The target was a DUF1569 domain-containing protein from Acinetobacter, possibly one domain of it: MQDMTSIQNLAQFKQFLMAQQGKTAQTLHWTLAQICEHCAQTILCSMQGYPTLKPLWFRHSIGALILKIFLFRGKMSHNLQAPLVGAKPIEINAQSAIDVLLQSIAQFQSYQGMLQPHFIFGQMSHADYDRYFTLHLKDHFSEVQFCN

The starting binder was an antibody Fv: VH: EVQLQESGPSLVKPSQTLSLTCSVTGDSVTSDYWSWIRKFPGNKLEYMGYINYDGGTFYHPSLKSRISITRDTSKNQYYLQLNSVTTEDTATYYCASDDDGVWGAGTTVTVSS VL: DIVLTQSPATLSVTPGDSVSLSCRASQSVLKRLHWYQQKSHESPRLLIKYGDVLNSGIPSRFSGSGSGTDFTLSINSVETEDFGMYFCQQDVLAPYTFGGGTKLEIK

Predicted starting complex, target first:
């Protein structure tokens, strides 16, 4: 798997991803396109809302605790084959999917509106979302090997 | 190639339950997102909900209290149940494969007394 | 909900004309915008998927463009068989939504 341990924020992940443009990729389960679309949808939801939310009590308790653990450890592990409820990855060519992910990152970085609650973790600041998305991307891309 | 066929009643009385079946051939009901969509008189389309490959569902918020989408993997079918119908539920009902963009022929359901 | 606004509502043309149909999303749908044609008494037929990918079996006179919020379906040299309703649809986030449609009719 590619070594991404130096990547600490979305700006750094964006640079890593741009360096991979034009390369082919091997993956373990989801295709590169599915991974990119899923991650782009996750980012989009922070600005536009997640279609289905866990109950408020969960988001303010169990969900918030899990997020704190991920952020404190600087490492995240989750089910890499679980789509968002109400958002599904689709089959699209790999290069278009990378561009869509890059676009979603850029849109989030420039976004100045009200951020929406995460469906598990609840309300997050722009900085906490940036850190969370970085960890989420690194976990999904741990199954991706870019090749020349 | 995937093919879908809707079946069920063409006339349902108000307050009753509308039940439709979608028979899927050419693919497994466990391999895609399978949806129900309806077209009202006046050509407005409404996405009603889906059942996905692991049995998870999503329902349109306006229908959530009345709708159920289920499946039978042994028959390769999935089902729509819409409770407490009114004349506003009169529509042509389609089942569809979300990944392939393939729709069934549609079945027109009229709700009237 | 993501609102898809199609314009014009009706487009009257002569066979041989080239036309463009617009679909504007209330928020980004990335490239998850699809175009369907529906003729009277038929089920919708998928024309363009993912903004610009021509579906199998669809004539090359159809093409799509756009990303994010602004999408266009183009028909180069309309044929008599092309008259009917055209819908855009997003499936980036449920509830998936459809545009109100553009009626393409003979002038």
């Amino acid at each position: 798997m590619q070594d991404m341990t130096s990547i600490q924020n979305l700006a750094q992940f964006k640079q890593f991803l741009m360096a991979q443009q034009g390369k082919t990729a091997q993956t373990l389960h989801w295709t590169l396109a599915q991974i990119c679309e899923h991650c782009a949808q996750t980012i989009l939801c922070s600005m536009q809302g997640y279609p289905t939310l866990k109950p408020l009590w969960f988001r303010h308790s169990i969900g918030a605790l899990i997020l704190k653990i991920f952020l404190f450890r600087g490492k995240m592990s989750h089910n890499l084959q679980a789509p968002l409820v109400g958002a599904k990855p689709i089959e699209i060519n790999a290069q278009s999917a990378i561009d869509v992910l890059l676009q979603s990152i850029a849109q989030f970085q420039s976004y100045q509106g009200m951020l929406q609650p995460h469906f598990i973790f609840g309300q997050m600041s722009h900085a906490d979302y940036d850190r969370y998305f970085t960890l989420h991307l690194k976990d999904h891309f741990s199954e991706v090997q870019f090749c020349n | 190639e995937v093919q879908l066929q809707e079946s069920g009643p063409s006339l349902v009385k108000p307050s009753q339950t509308l039940s439709l079946t979608c028979s899927v051939t050419g693919d497994s009901v466990t391999s895609d997102y399978w949806s129900w969509i309806r077209k009202f008189p006046g050509n407005k389309l409404e996405y009603m909900g889906y059942i996905n490959y692991d049995g998870g569902t999503f329902y349109h918020p306006s229908l959530k209290s009345r709708i159920s989408i289920t499946r039978d993997t042994s028959k390769n079918q999935y089902y729509l149940q819409l409770n407490s119908v009114t004349t506003e539920d009169t529509a042509t009902y389609y089942c569809a494969s979300d990944d392939d963009g393939v729709w069934g022929a549609g079945t027109t359901v009229t709700v009237s007394s | 909900d993501i609102v898809l606004t199609q314009s014009p509502a009706t487009l009257s043309v002569t066979p041989g004309d080239s036309v463009s149909l617009s679909c504007r999303a209330s928020q980004s749908v990335l490239k998850r915008l699809h175009w369907y044609q529906q003729k009277s008494h038929e089920s919708p037929r998928l024309l363009i998927k993912y903004g610009d990918v021509l579906n199998s079996g669809i004539p090359s006179r159809f093409s799509g463009s756009g990303s994010g919020t602004d999408f266009t379906l183009s028909i180069n040299s309309v044929e008599t068989e092309d008259f009917g309703m055209y819908f855009c649809q997003q499936d980036v986030l449920a509830p998936y939504t459809f545009g109100g449609g553009t009626k393409l009719e003979i002038k």

The site combined a helical surface, including target Glu37, Gln41, Leu44, Gln48 and Val100, with a loop running from target Leu84 to Ile92. The light chain spanned both, while the heavy chain met the loop around target Gly86 and Lys88.

Numbering is sequential along each chain, and binder residues are labelled heavy or light. Every structure and outcome here was computed rather than measured.

## Light Val92Phe and Leu93Met

The first variant, light Val92Phe with Leu93Met, underperformed the starting design in silico. In CDR-L3, light Val92 had packed on target Leu44 and made a backbone hydrogen bond to Gln41, while light Leu93 lay against target Cys45 and Pro51. The variant had no reliable pose, and neither swap could be blamed alone.

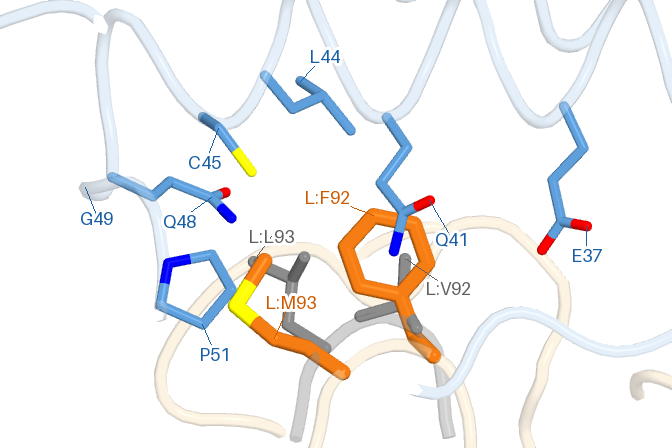
Light Val92Phe and Leu93Met near target Gln41, Leu44 and Pro51, with old side chains gray, new ones orange and target residues blue. Here and below, any dashes link polar atoms that lie close in one sampled model; the description keeps to bonds found in a majority of the models.

## Light Leu30Ile and Leu93Met

Pairing light Leu30Ile with Leu93Met also underperformed in silico. Light Leu30, in CDR-L1, had covered hydrophobic target Leu44 and Val100. Both swaps kept nonpolar chemistry while changing shape, yet the model could not place the variant with confidence.

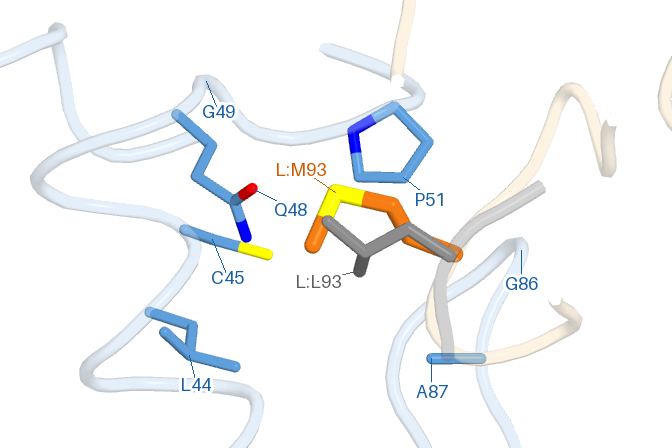
Light Leu93Met beside target Cys45 and Pro51.

## Heavy Asn52Asp

Heavy Asn52Asp performed on par with the start in silico and was not kept. Neither side chain at this CDR-H2 position touched the target consistently, which probably explains why the added charge mattered little.

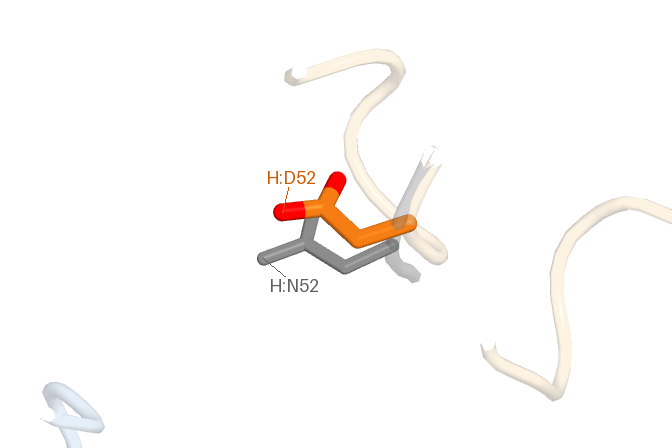
Heavy Asn52Asp, with no target residue close enough to draw.

## Light Val92Tyr

Light Val92Tyr underperformed by a wide margin in silico. A large aromatic ring with a polar hydroxyl replaced the compact valine beside target Gln41 and Leu44. It may have fitted poorly in these surroundings, but no dependable pose emerged to show how.

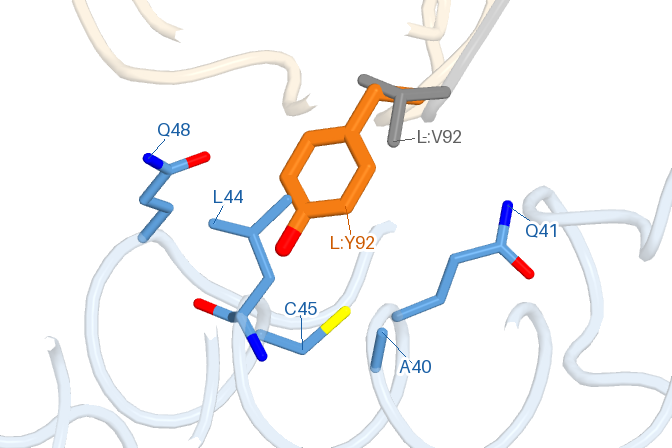
Light Val92Tyr laid onto the earlier pose, near target Gln41 and Leu44.

## Heavy Tyr33Val and Asp99Glu, light Asp91Val and Leu93Val

Combining heavy Tyr33Val and Asp99Glu with light Asp91Val and Leu93Val greatly underperformed in silico. Heavy Tyr33 had packed on target Lys88, and heavy Asp99 had formed a salt bridge to it. Light Asp91 had only grazed target Ile90, and light Leu93 had met target Cys45 and Pro51. Disturbing the lysine's partners was one possible cause, but the pose was uncertain.

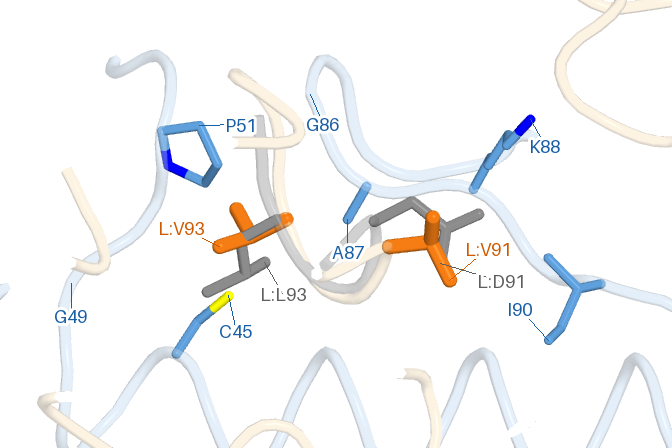
Light Asp91Val and Leu93Val laid onto the earlier pose, near target Pro51, Lys88 and Ile90.

## Heavy Tyr50Trp

In silico, heavy Tyr50Trp badly underperformed the start. The CDR-H2 tyrosine had rested on target Gly86 and hydrogen-bonded to its backbone. Tryptophan is bulkier and lacks the hydroxyl, so it may have sat poorly against the loop; its placement remained unresolved.

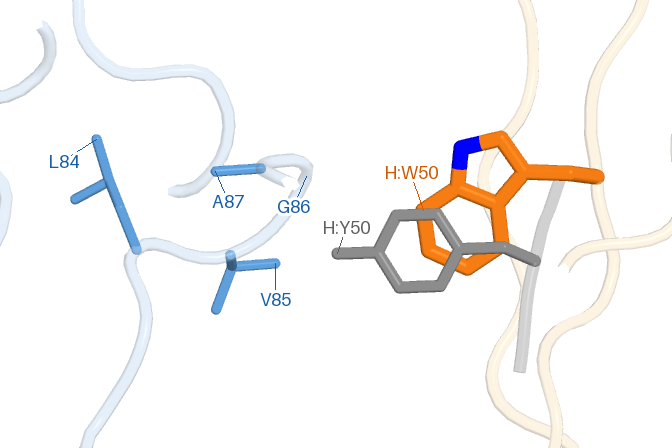
Heavy Tyr50Trp beside target Val85, Gly86 and Ala87.

## Light Ser28Asn and Leu30Ile

Light Ser28Asn with Leu30Ile roughly matched the start in silico and was dropped. Light Ile30 preserved the packing on target Leu44 and Val100. Where the serine had made only glancing contact, light Asn28 packed on target Leu44 and hydrogen-bonded to Gln107 and, through backbone, to Gln48. The extra contacts brought no net gain.

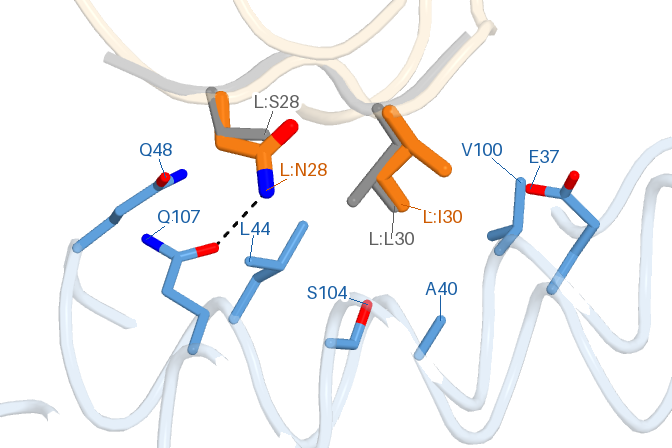
Light Ser28Asn and Leu30Ile near target Leu44, Gln48, Val100 and Gln107.

## Light Asp91Ser

On its own, light Asp91Ser strongly underperformed in silico and gave no trustworthy pose. The aspartate's faint contact with target Ile90 did not explain so large a loss. It may instead have supported the binder's loops or supplied useful negative charge near target Lys88.

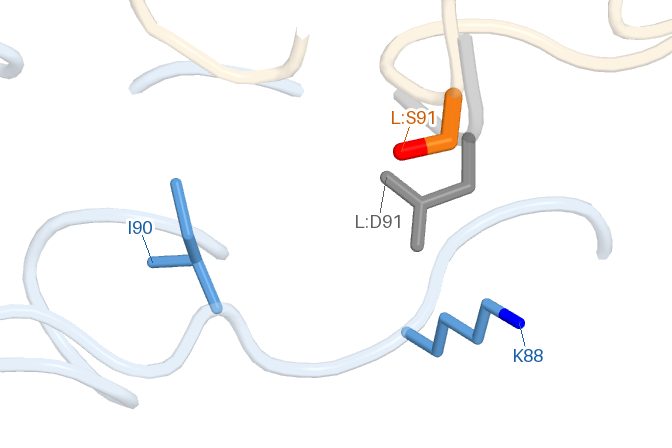
Light Asp91Ser near target Lys88 and Ile90.

## Heavy Phe58Tyr and light Ala94Glu

Heavy Phe58Tyr with light Ala94Glu outperformed the start in silico and became the running best. Both old residues had packed on target Gly86, and light Ala94 had also shared a backbone hydrogen bond with it. Neither replacement held a steady contact.

Instead, the pose shifted. Heavy Tyr50 let go of target Gly86, and light Val92 of target Leu44. Light Leu30 gained packing on target Gln41, and light Tyr50 hydrogen-bonded to the backbone of target Pro89. The gain may have come from this reseating, though neither swap was isolated.

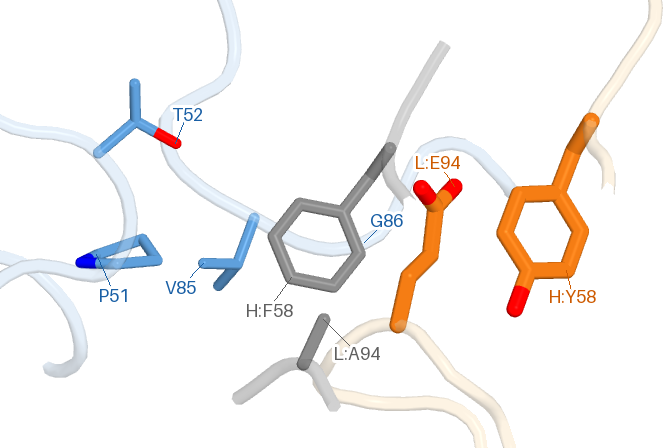
Heavy Phe58Tyr and light Ala94Glu near target Pro51, Val85 and Gly86.

## Light Asp91Asn

Light Asp91Asn heavily underperformed the new running best in silico, with no settled pose. The aspartate had merely brushed target Gly86 and Lys88. Asparagine keeps nearly the same shape without the charge, which suggested that the carboxylate itself mattered.

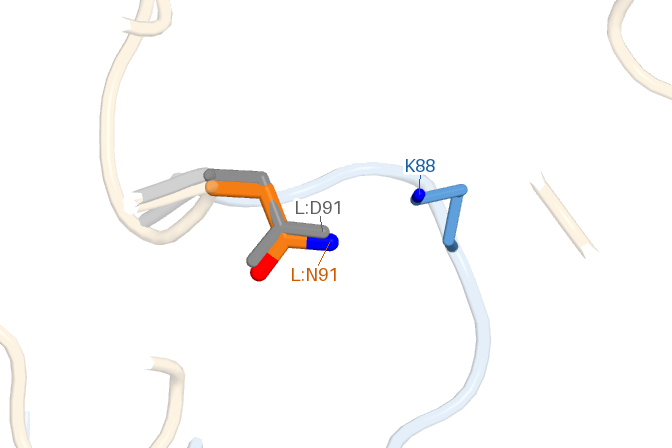
Light Asp91Asn laid onto the earlier pose, near target Lys88.

## Heavy Tyr33Lys and Tyr50Ile

Together, heavy Tyr33Lys and Tyr50Ile underperformed severely in silico. Heavy Tyr33 had packed on target Lys88, while heavy Tyr50 by now only skimmed target Ala87. Losing two rings and putting a positive charge near the lysine could both have hurt, but the model offered no firm placement.

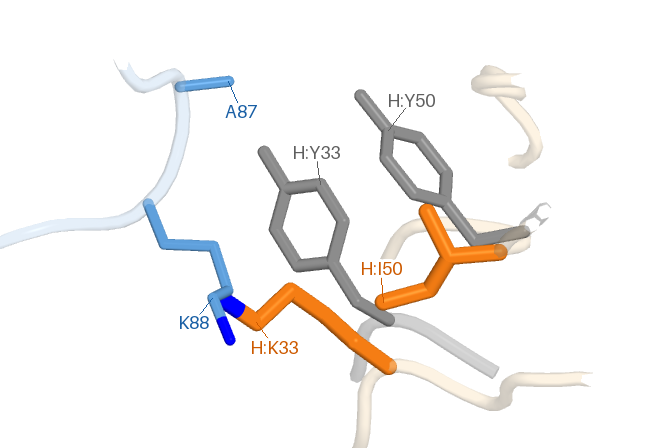
Heavy Tyr33Lys and Tyr50Ile laid onto the earlier pose, near target Ala87 and Lys88.

## Light Leu30Ala and Arg32Leu

Light Leu30Ala with Arg32Leu also underperformed sharply in silico, leaving the pose in doubt. Light Leu30 had covered target Gln41, Leu44 and Val100. Light Arg32 had linked helix and loop, with a salt bridge to target Glu37, a hydrogen bond to the Lys88 backbone and packing on Ile90. Alanine offers little packing surface, and leucine can make neither polar bond, so either swap could have been costly.

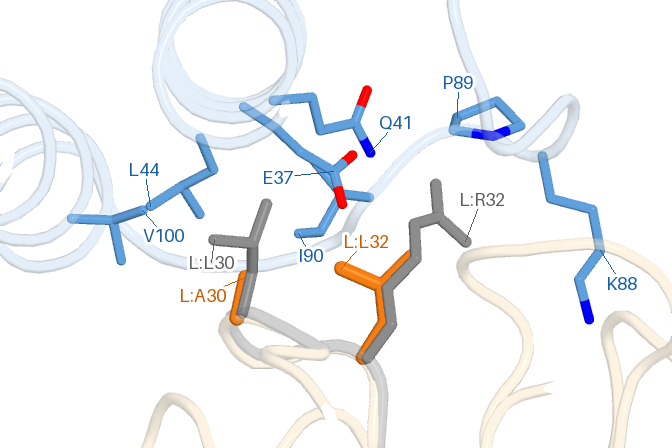
Light Leu30Ala and Arg32Leu laid onto the earlier pose, near target Glu37, Leu44, Lys88 and Val100.

## Light Leu93Met

Tried alone, light Leu93Met outperformed the running best in silico and was carried forward. The leucine had scarcely reached target Val85, and the methionine had no persistent contact, so the contacts did not explain the gain. The same swap had appeared in two losing pairs, but with other swaps and before the pose shifted.

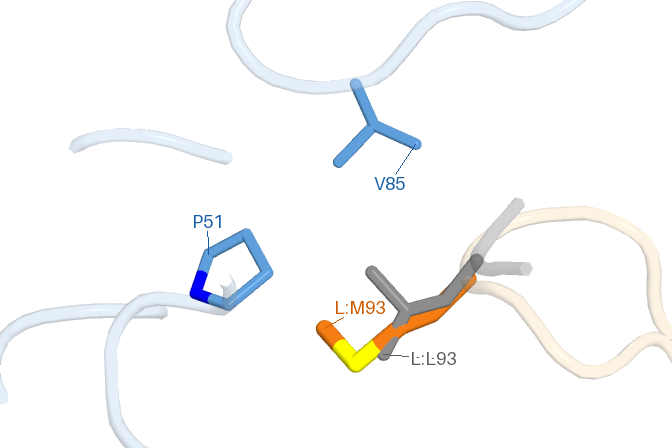
Light Leu93Met near target Pro51 and Val85.

## Heavy Tyr33Thr and Asp98Asn, light Leu30Trp and Tyr50Pro

The variant with heavy Tyr33Thr and Asp98Asn plus light Leu30Trp and Tyr50Pro vastly underperformed in silico. Both heavy residues had engaged target Lys88. Light Leu30 had nestled among target Ala40, Gln41, Leu44 and Val100, and light Tyr50 had lined target Pro89 through Ile92. Crowding the helical patch or stripping rings from the loop contacts might have hurt, but no credible pose separated the effects.

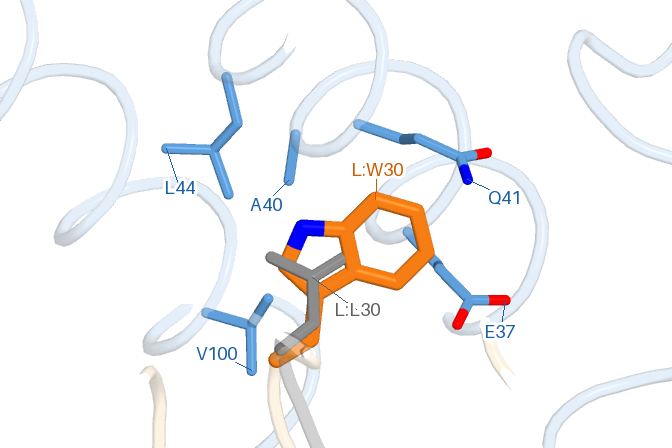
Light Leu30Trp laid onto the earlier pose, among target Ala40, Gln41, Leu44 and Val100.

## Heavy Gly56Asp, light Leu30Ile, Val92Phe and Pro95Gln

Heavy Gly56Asp with light Leu30Ile, Val92Phe and Pro95Gln greatly outperformed in silico and became the running best. Light Phe92 packed on target Gln41 and Leu44, where the valine had only grazed Gln41 and Val85. Light Ile30 kept target Val100 and reached Glu37, giving up Ala40, Gln41 and Leu44. Heavy position 56 and light position 95 had no lasting contacts before or after.

Elsewhere, heavy Asp98 regained a salt bridge to target Lys88, light Ser28 packed on target Leu44, and light Lys31 on target Ser96, while light Arg32 lost its packing on target Glu37. The phenylalanine may have suited a helical surface that light Ile30 now left open, but no single swap could take the credit.

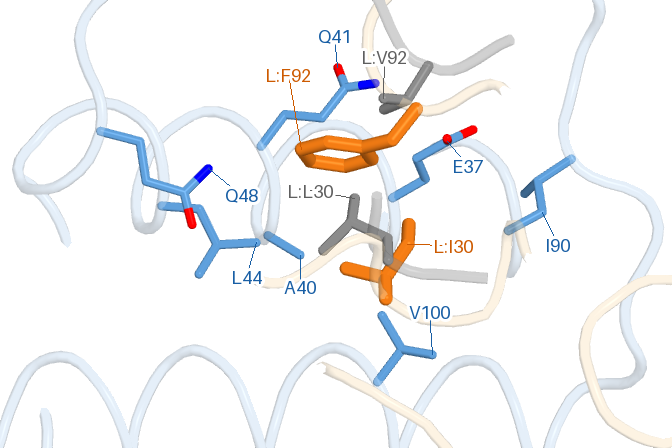
Light Leu30Ile and Val92Phe against target Glu37, Gln41, Leu44 and Val100.

## Heavy Tyr33Ala, Tyr50Asp and Asp99Tyr, light Ser28Tyr

Heavy Tyr33Ala, Tyr50Asp and Asp99Tyr with light Ser28Tyr underperformed in silico. Heavy Ala33 lost the packing on target Lys88, and heavy Asp50 lost a faint touch on target Gly86. Heavy Tyr99 packed on the lysine instead of pairing with its charge, and heavy Asp98 kept only a backbone hydrogen bond to it.

Light Tyr28 added contacts with target Gln107, and light Lys49 gained a salt bridge to target Glu91. These apparently could not offset losing both salt bridges to the lysine.

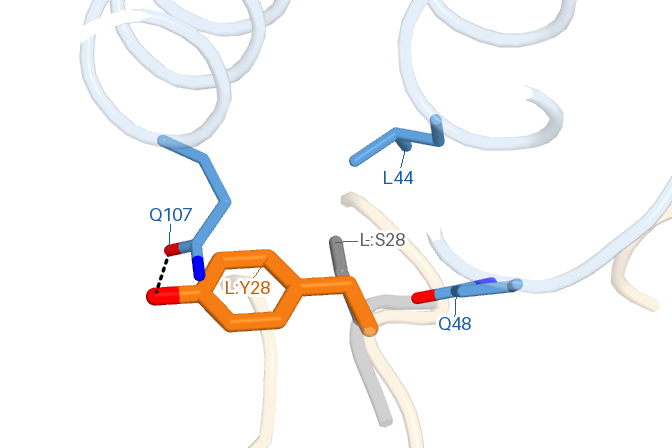
Light Ser28Tyr beside target Leu44, Gln48 and Gln107.

## Heavy Tyr33His and Asp99Pro, light Tyr50Trp and Glu94Tyr

Heavy Tyr33His and Asp99Pro with light Tyr50Trp and Glu94Tyr underperformed by a large margin in silico. Heavy His33 left target Lys88 to hydrogen-bond with the Gly86 backbone. Light Trp50 extended its packing to target Pro89. Light Glu94 had by now settled on target Val85 through Ala87, and the tyrosine added hydrogen bonds to the backbone of target Leu84 and Val85.

However, heavy Pro99 could only pack on target Lys88, and heavy Asp98 lost its salt bridge too. Broader contact again seemed a poor substitute for charge pairing, although the four swaps were not separated.

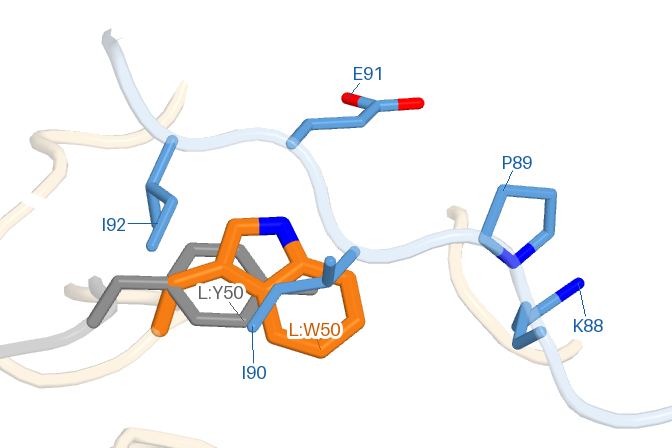
Light Tyr50Trp along target Pro89, Ile90, Glu91 and Ile92.

## The resulting design

The best design carried heavy Gly56Asp and Phe58Tyr, with light Leu30Ile, Val92Phe, Leu93Met, Ala94Glu and Pro95Gln. It far outperformed the start in silico, with a confidently predicted interface.

Its sequence was: VH: EVQLQESGPSLVKPSQTLSLTCSVTGDSVTSDYWSWIRKFPGNKLEYMGYINYDGDTYYHPSLKSRISITRDTSKNQYYLQLNSVTTEDTATYYCASDDDGVWGAGTTVTVSS VL: DIVLTQSPATLSVTPGDSVSLSCRASQSVIKRLHWYQQKSHESPRLLIKYGDVLNSGIPSRFSGSGSGTDFTLSINSVETEDFGMYFCQQDFMEQYTFGGGTKLEIK

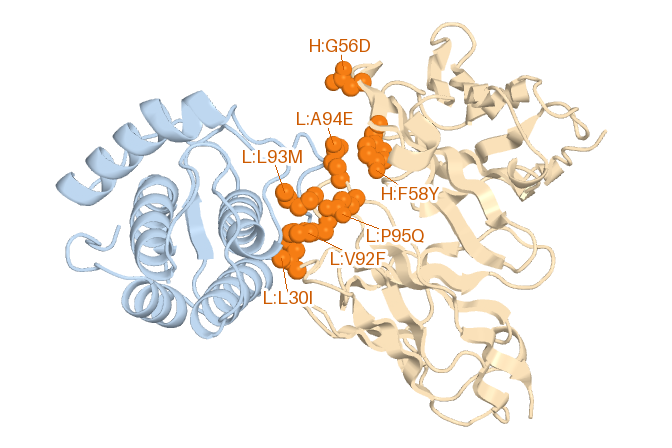
The whole final complex, with the target pale blue, the binder pale orange and side chains that differ from the start as orange spheres.

## What this target wants

The predictions favored surrounding target Lys88 with acidic side chains at heavy 98 and 99 and a ring at heavy 33. Heavy Asp99 sat near like-charged target Glu91, yet no variant replacing it came out ahead. Light Arg32 joined target Glu37 to the loop, and light Tyr50 covered target Ile90 through Ile92. These preferences were inferred from contacts and combined swaps.

On the helices, the models favored a medium-sized hydrophobe at light 30 against target Val100 and, in the final setting, phenylalanine at light 92 against target Gln41 and Leu44. Flexible light Met93 ended up packed on target Gln41, Pro51, Leu84 and Val85, with light Glu94 along target Val85 through Ala87.

The clearest predicted liabilities were removing the acid at light 91 and, in the starting design, placing tryptophan at heavy 50 or tyrosine at light 92. The predictions also argued against trading the salt bridges to target Lys88 for extra contacts elsewhere.